The target is a bifunctional hydroxymethylpyrimidine kinase/phosphomethylpyrimidine kinase from Actinomycetes, or possibly one domain of it: MSSSAPAIPNVLSIASTDPTGGAGIQADLKSFSAFGAYGMCVVTALVAQNTQGVREIHAPPVSFLRAQLDAVSDDVRVDAVKTGMLGTASIIETITSWWEGTYPEGERPALVVDPVMIATSGDRLLEKDAERALITFLNHADLITPTPRSSHCW

The starting design is a 66-residue minibinder: SEHRILILNREGMLDTIMELLRAGGKSEREVNATYREIKDLPNGNLEAILAVLTHPDRRRRAAANQ

The predicted pose of the binder on its target:
């Protein structure tokens, strides 16, 4: 009887916010709850957006990102992690460093990665750095979910 | 040991969710009802659902039943 009542999974969303609740950590927490998980979140950026687009992004320093990650993993066994829109190499590298240091080998959470990068018309060197960081992080994934939100974002 | 990574498009996500629900003991009626609820949700929701359904305890139990 007791062994047939599996623990409620502790599931962590690492993503940005969507104040309208349709994406980001808001949507993730709703989905986690709907499917019987104890949901947690770590915020990579505060994003002023709605269904029509992104208006503003405020990303705290990566030291604060790391502080959130540590606050969770120091206290809670994490059973699964879902990552969303990862913006920069520094964010991806911070998450990777935390993952590798917290879960060196053995009992690791399941990892679902949405590798969507915010398309930028900006610095090509920064885009290359983010791509390399992402590839390294993806080696830890159990599931990768390519999206059509690629460079043709009409 | 080898680490296997599944790369899933939207149809693959829906198929995998349904497979995991069946492996967790859901009836075909329950699976079909869930499909109808989720089939039009954004990809992010499907990914979150996958994260819940693929946690280590579920994977370990599924392997033991084979």
């Amino acid at each position: 009887m007791s062994s047939s009542a599996p623990a409620i999974p502790n599931v962590l969303s690492i993503a940005s916010t969507d104040p309208t609740g349709g994406a980001g950590i808001q949507a993730d927490l709703k989905s986690f709850s709907a499917f019987g998980a104890y949901g947690m979140c770590v915020v990579t950026a505060l994003v002023a957006q709605n269904t029509q687009g992104v208006r503003e992004i405020h990303a705290p320093p990566v030291s604060f990102l790391r502080a959130q990650l540590d606050a969770v993993s120091d206290d809670v066994r994490v059973d699964a992690v879902k990552t969303g829109m990862l913006g920069t190499a520094s964010i991806i590298e911070t998450i990777t460093s935390w993952w590798e240091g917290t879960y060196p080998e053995g009992e690791r959470p399941a990892l679902v990665v949405d590798p969507v990068m915010i398309a930028t018309s900006g610095d090509r060197l920064l885009e290359k750095d983010a791509e390399r960081a992402l590839i390294t992080f993806l080696n830890h994934a159990d599931l990768i979910t390519p999206t059509p939100r690629s460079s043709h974002c009409w | 040991s080898e680490h296997r990574i599944l790369i899933l498009n939207r149809e693959g996500m829906l198929d995998t969710i349904m497979e995991l629900l069946r492996a967790g003991g859901k009836s075909e009626r329950e699976v079909n009802a869930t499909y109808r609820e989720i089939k039009d949700l954004p990809n992010g929701n499907l990914e979150a659902i996958l994260a819940v359904l693929t946690h280590p305890d579920r994977r370990r139990r599924a392997a033991a039943n084979q």

The binder's N-terminal loop runs alongside a target loop, pairing backbone to backbone with D142 and I144. Its third helix lies across the target's F32, F35, V112 and L143, with the target's charged D28, K82 and D114 nearby. All structures and effects here are computed predictions, and real binding may differ.

Mutations are always in the binder. Each variant is built on and compared with the baseline, the best design up to that point.

## Variant 1: serine and tyrosine

Carrying H3→S + A48→Y, the binder is predicted to interact far more weakly than the baseline. No reliable complex emerges. In the baseline, H3 hydrogen-bonds to the target's A141 backbone, and A48 sits against target D28 and F32. Serine may be too short for the first job, or tyrosine too bulky for the second.

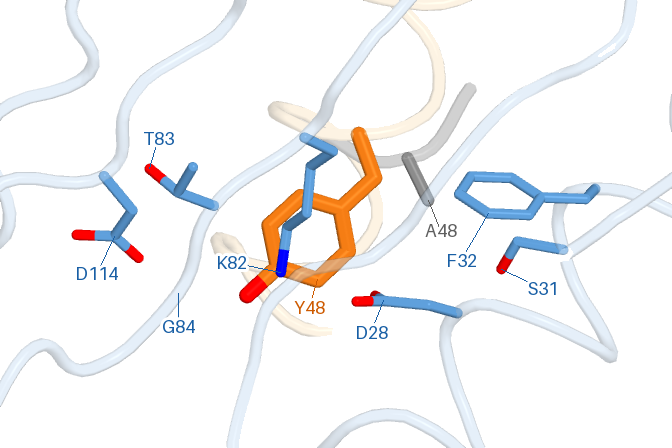
A48→Y laid onto the earlier design's pose near target D28, F32 and K82, with the old side chain gray, the new one orange and target residues blue. Throughout, dashed lines are the polar contacts of just the one model drawn; some don't hold up in repeat predictions, and the text doesn't count them.

## Variant 2: the loop and a charge

For H3→F + L6→I + E47→Q, the model expects binding to fall. F3 cannot make histidine's hydrogen bond, and I6 loses the backbone pairing with target D142 and I144. Q47 gives up a salt bridge to target K82 but removes a negative charge beside D114. The loosened loop is a plausible cause, though no mutation is tested alone.

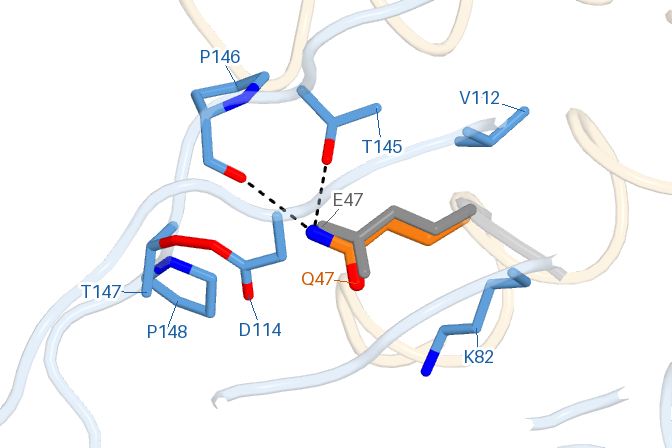
E47→Q beside target K82, D114 and T145.

## Variant 3: one larger, one smaller

Predicted binding with L6→F + I49→A worsens. F6 keeps the backbone pairing and its contact with target L143. A49 still touches target F35, but the binder's I38 no longer does. Thinner cover over that aromatic ring may be the cost.

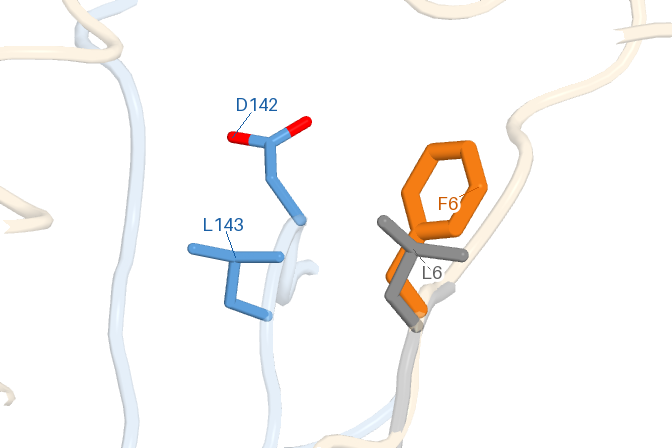
L6→F next to target D142 and L143.

## Variant 4: lysine, glutamine and isoleucine

Swapping in R4→K + E47→Q + P56→I is expected to make a stronger binder. K4, like the arginine, only grazes the target. Q47 keeps the hydrogen bond to target T145, still packs against K82 and now reaches V112. A neutral amide may suit this spot because it can hydrogen-bond without repelling target D114, even at the price of the salt bridge.

I56 trades proline's contacts with target D79 and P109 for one with P9. The binder's V52 also reaches target V11, and its R58 bonds to the target's R108 backbone. Glutamine appeared in the weaker variant 2 as well, so the credit stays with the set. All three mutations enter the baseline.

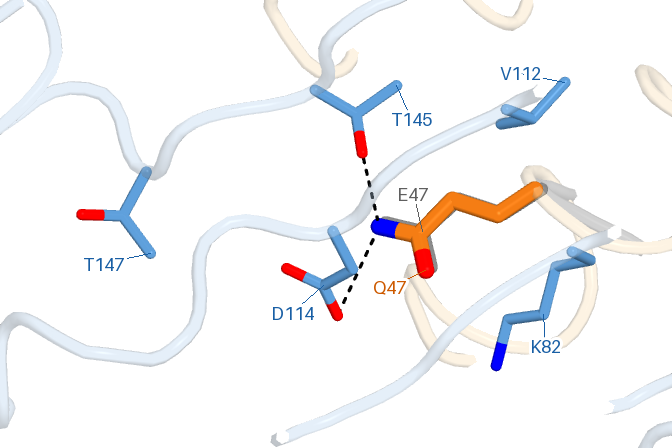
E47→Q among target K82, V112, D114 and T145.

## Variant 5: neighbors in the loop

I5→N + L6→I is predicted to be unfavorable for binding. I5 packs against target N139, A141 and I144. Asparagine retains only I144 of these, while bonding to the target's L138 backbone. I6 preserves the backbone pairing this time, but the binder's H3 loses its bonds to target R108 and A141. The new polar contact seems a poor trade for hydrophobic packing.

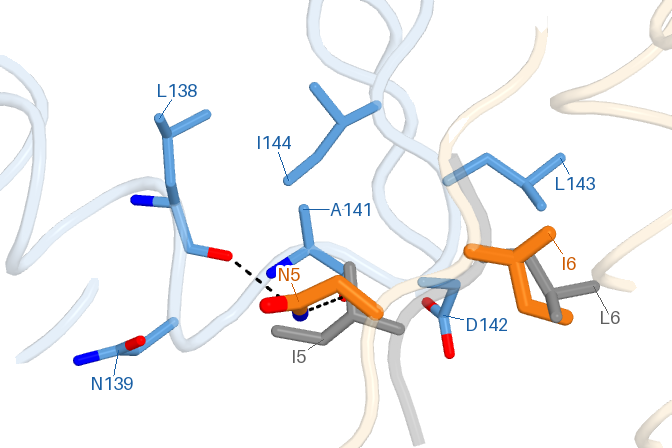
I5→N + L6→I along target L138, N139 and A141 to I144.

## Variant 6: the middle of the third helix

Taken together, I49→L + L50→F appears to strongly disfavor binding in the model. The new side chains keep their target partners, F35 and L143 respectively. Around them, the binder's T34, A48 and V52 lose contact with target F35, D28 and F32. The altered shapes may shift how the helix sits.

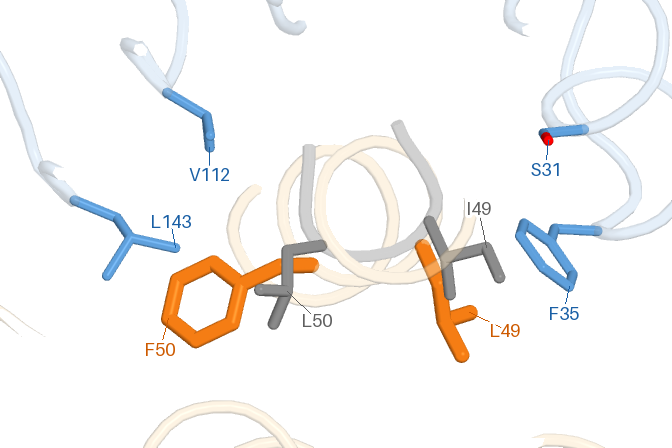
I49→L + L50→F near target F35 and L143.

## Variant 7: two leucines and a glutamate

With I5→L + Q47→L + A48→E, the modelled interaction is much weaker than the baseline's. The binder has no dependable placement, so any explanation rests on the old contacts. Leucine cannot make Q47's hydrogen bond to target T145, and glutamate at 48 would bring a negative charge up to target D28. L5 also reshapes a side chain packed against the target loop.

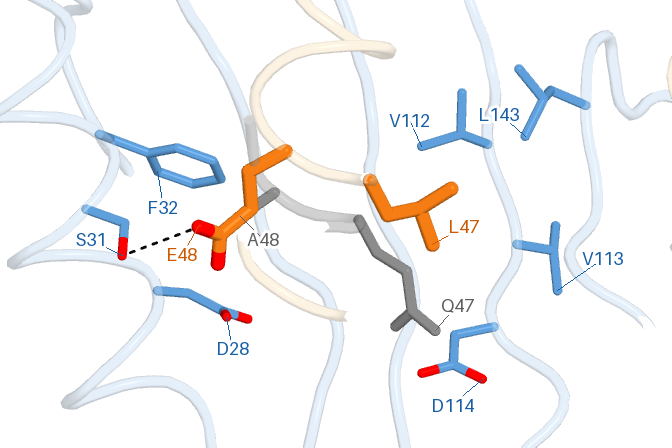
Q47→L + A48→E near target D28, F32 and D114.

## Variant 8: two methionines and an asparagine

For I5→M + L8→N + A51→M, the model expects binding to drop sharply. It cannot settle on a bound arrangement. Asparagine takes away the hydrophobic side chain that L8 rests on target L143, and methionine may overfill the space where A51 meets target V112. The contribution of M5 cannot be separated out.

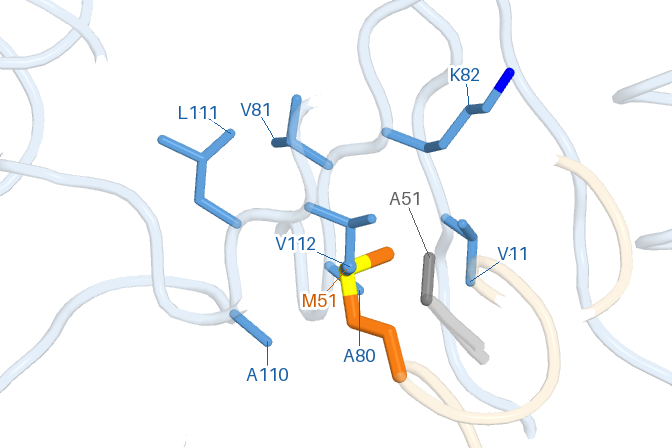
A51→M near target V11, K82 and V112.

## Variant 9: two rings and an amide

Computed binding with L6→F + L8→F + V52→Q worsens greatly. Both phenylalanines lose the backbone pairing and the packing on target L143. F6 kept these in variant 3, which casts suspicion on F8 or the combination. Q52 bonds to the target's F35 backbone but loses F32, and its polar tip seems ill suited to the hydrophobic patch valine occupies.

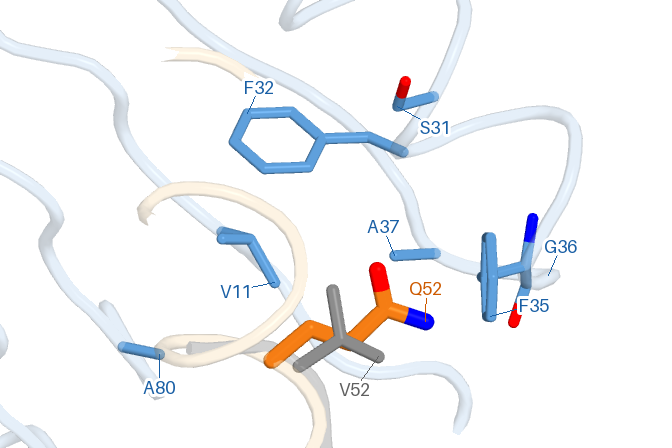
V52→Q among target V11, F32, F35 and A37.

## Variant 10: valine and arginine

Swapping in I49→V + A51→R is predicted to leave a far weaker binder. No trustworthy pose results. Valine only trims the side chain facing target F35. Arginine is the more drastic change, putting a long, positive side chain where a methyl group meets target V112, close to the positive K82.

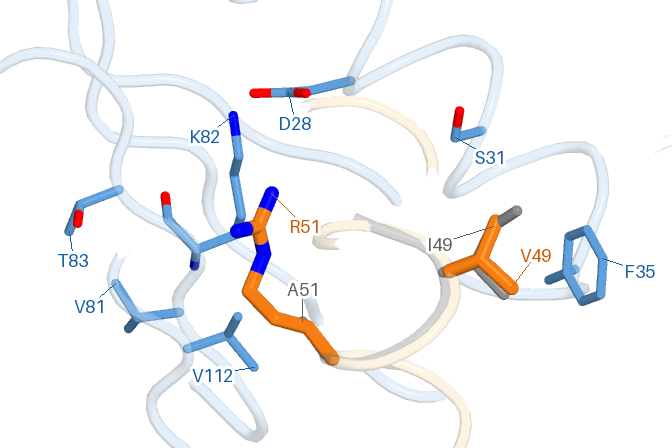
A51→R + I49→V laid onto the earlier design's pose near target F35, K82 and V112.

## Variant 11: two conservative swaps

L53→I + T54→S is highly unfavorable for predicted binding. Position 53 only brushes target F35 with either residue. Serine lacks threonine's methyl group and loses its packing on target A110. These small contact changes do not explain so large a drop.

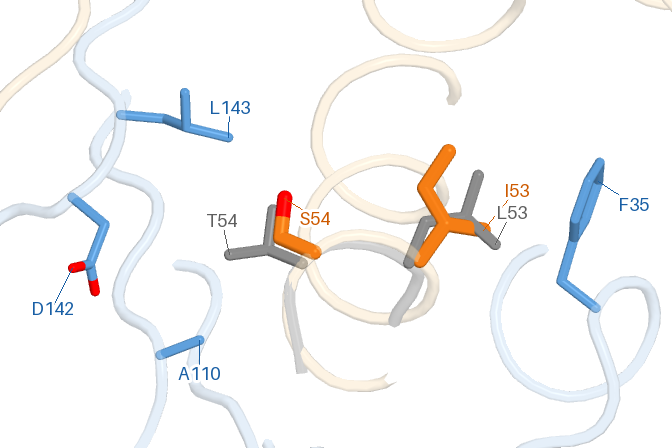
T54→S + L53→I near target F35, A110 and L143.

## Variant 12: arginine in, arginine out

As a set, I5→R + L8→V + R58→V appears to weigh heavily against computed binding. The model finds no convincing complex. In the baseline, R58 bonds to the backbone of target R108 and P109 and forms a salt bridge with D142, none of which a valine side chain can do. The other mutations alter the residues packed on target I144 and L143, so several anchors are disturbed at once.

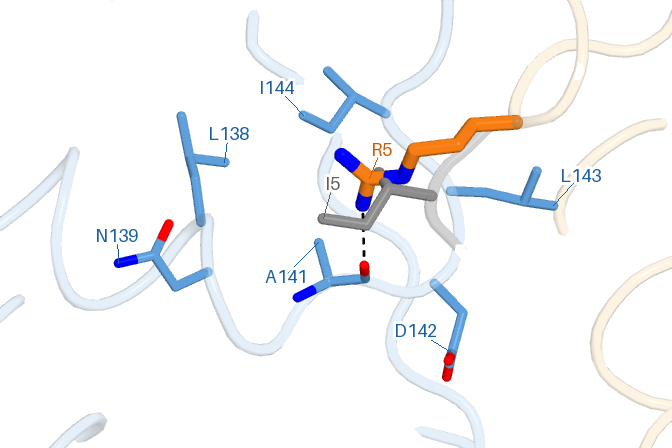
I5→R beside target N139, A141 and I144.

## Variant 13: two new charges

Carrying L6→R + A64→E, the binder forms a stronger predicted interaction than the baseline. R6 keeps the backbone pairing with target D142 and I144 and still packs on L143, presumably through its aliphatic stem. Position 64 has no lasting target contact before or after. Elsewhere, the binder's N43 gains a hydrogen bond to target T147.

A positive charge near target D142 might help, but no salt bridge from R6 appears, and the contacts explain the gain only partly. Both mutations join the baseline.

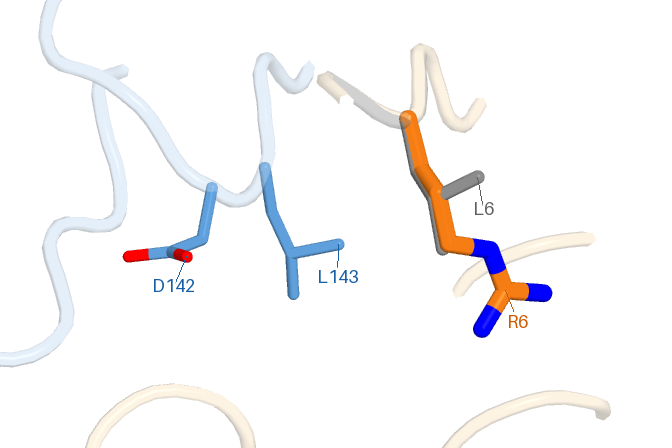
L6→R alongside target D142 and L143.

## Variant 14: three separate sites

For L8→I + G44→A + R59→Q, the model expects a steep fall in binding. I8 keeps its backbone bond and adds packing on target T145, while A44 stays at the fringe of the interface. Q59 loses arginine's contact with target P6 and its bond to the A7 backbone, perhaps for lack of reach. The binder also loses the N43 bond to target T147 and contacts from H3 and I5 to target A141.

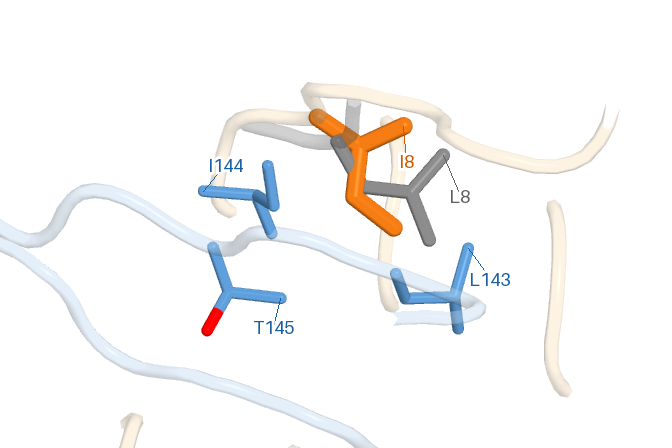
L8→I against target L143, I144 and T145.

## Variant 15: tyrosine and glutamate

Modelled binding with I49→Y + A51→E deteriorates sharply. The binder cannot be placed with any certainty. Tyrosine may crowd target F35, and glutamate would push a charge against the hydrophobic target V112. Position 51 has now taken neutral, positive and negative long side chains with the same result, which hints at a size limit, although each came with other mutations.

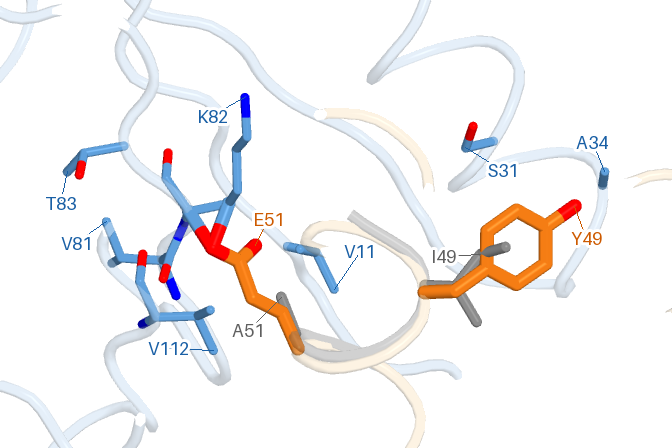
A51→E + I49→Y near target S31, K82 and V112.

## Variant 16: resizing two alanines

Swapping in I38→M + A48→G + A51→V should, by prediction, leave a weaker binder. M38 skims target F35 much as isoleucine does. G48 gives up firm packing on target D28 and F32, and glycine tends to destabilize helices. V51 extends beyond target V112 to V11, F32, A80, V81 and K82, yet the binder's T34, N43 and I56 lose contacts. Valine seems to fit where longer residues may not, but extra packing here does not secure an overall gain.

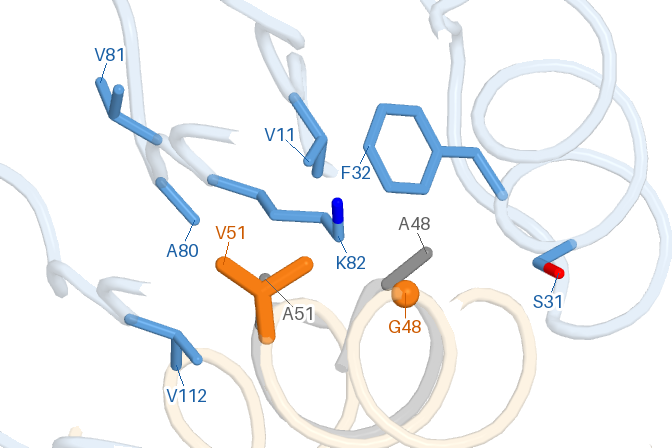
A51→V + A48→G among target V11, F32, K82 and V112.

## Variant 17: serine and lysine

H3→S + I49→K is expected to be very unfavorable for binding. H3 hydrogen-bonds to target R108 and the backbone of N139 and A141, whereas serine makes no sustained contact. K49 still lies on target F35, but brings a charge to a hydrophobic spot, and the binder's T34 loses touch with that ring. Either change could be responsible.

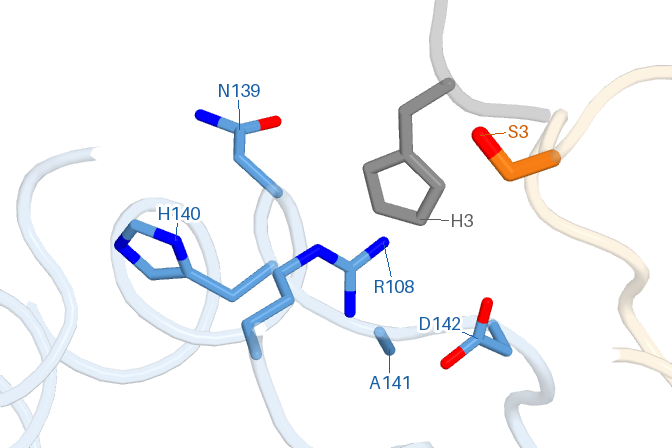
H3→S near target R108, N139 and A141.

## Variant 18: two asparagines replaced

Taken as a pair, N9→H + N43→L appears to strongly disfavor modelled binding. No credible pose is found. In the baseline, N9 only grazes target T147, while N43 packs on it and hydrogen-bonds to it. Leucine cannot make that bond, but earlier designs held a pose without it, so its loss is unlikely to be the whole story.

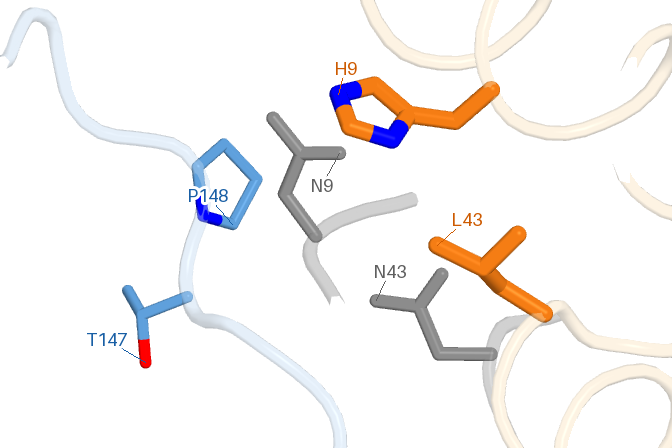
N43→L + N9→H near target T147 and P148.

## The best design

Variant 13 is the best overall, carrying R4→K + L6→R + E47→Q + P56→I + A64→E. Its interface is modelled with confidence, and it is predicted to bind far better than the starting design.

Its sequence is: SEHKIRILNREGMLDTIMELLRAGGKSEREVNATYREIKDLPNGNLQAILAVLTHIDRRRRAAENQ

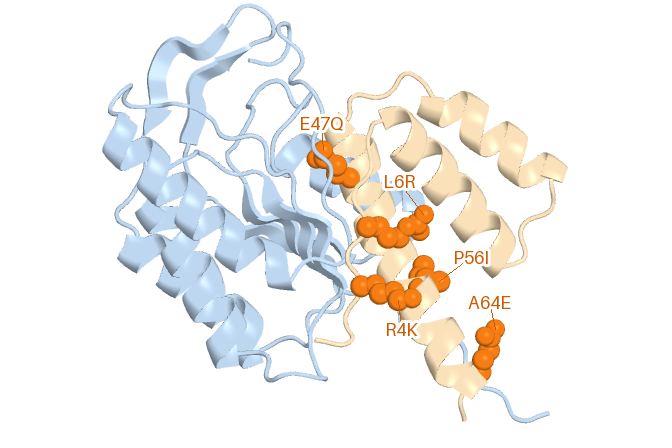
The whole final complex, with the target pale blue, the binder pale orange and side chains that differ from the start as orange spheres.

## What this target wants

Every variant combines mutations, so preferences at single positions are inferences. The predictions favor a binder loop paired with the backbone of target D142 and I144 through positions 6 and 8. Arginine suits 6, flanked by hydrophobic I5 and L8, with H3 supplying hydrogen bonds. No variant replacing H3, I5 or L8 comes out ahead.

On the binder's third helix, they favor small alanines at 48 and 51, facing target F32 and V112. Hydrophobic I49, L50 and V52 cover target F35, L143 and F32, while T54 and I56 pack on target A110 and P9. Around this core, the preferred binder residues are polar: N43 at target T147, neutral Q47 at T145 and D114, and long arginines at 58 and 59 reaching the target's backbone.

The predictions argue against bulky or charged residues at binder positions 48 and 51, polar ones at 49 and 52, and shortening the side chains that hydrogen-bond at the rim. Even conservative swaps in the helix's hydrophobic face call for caution.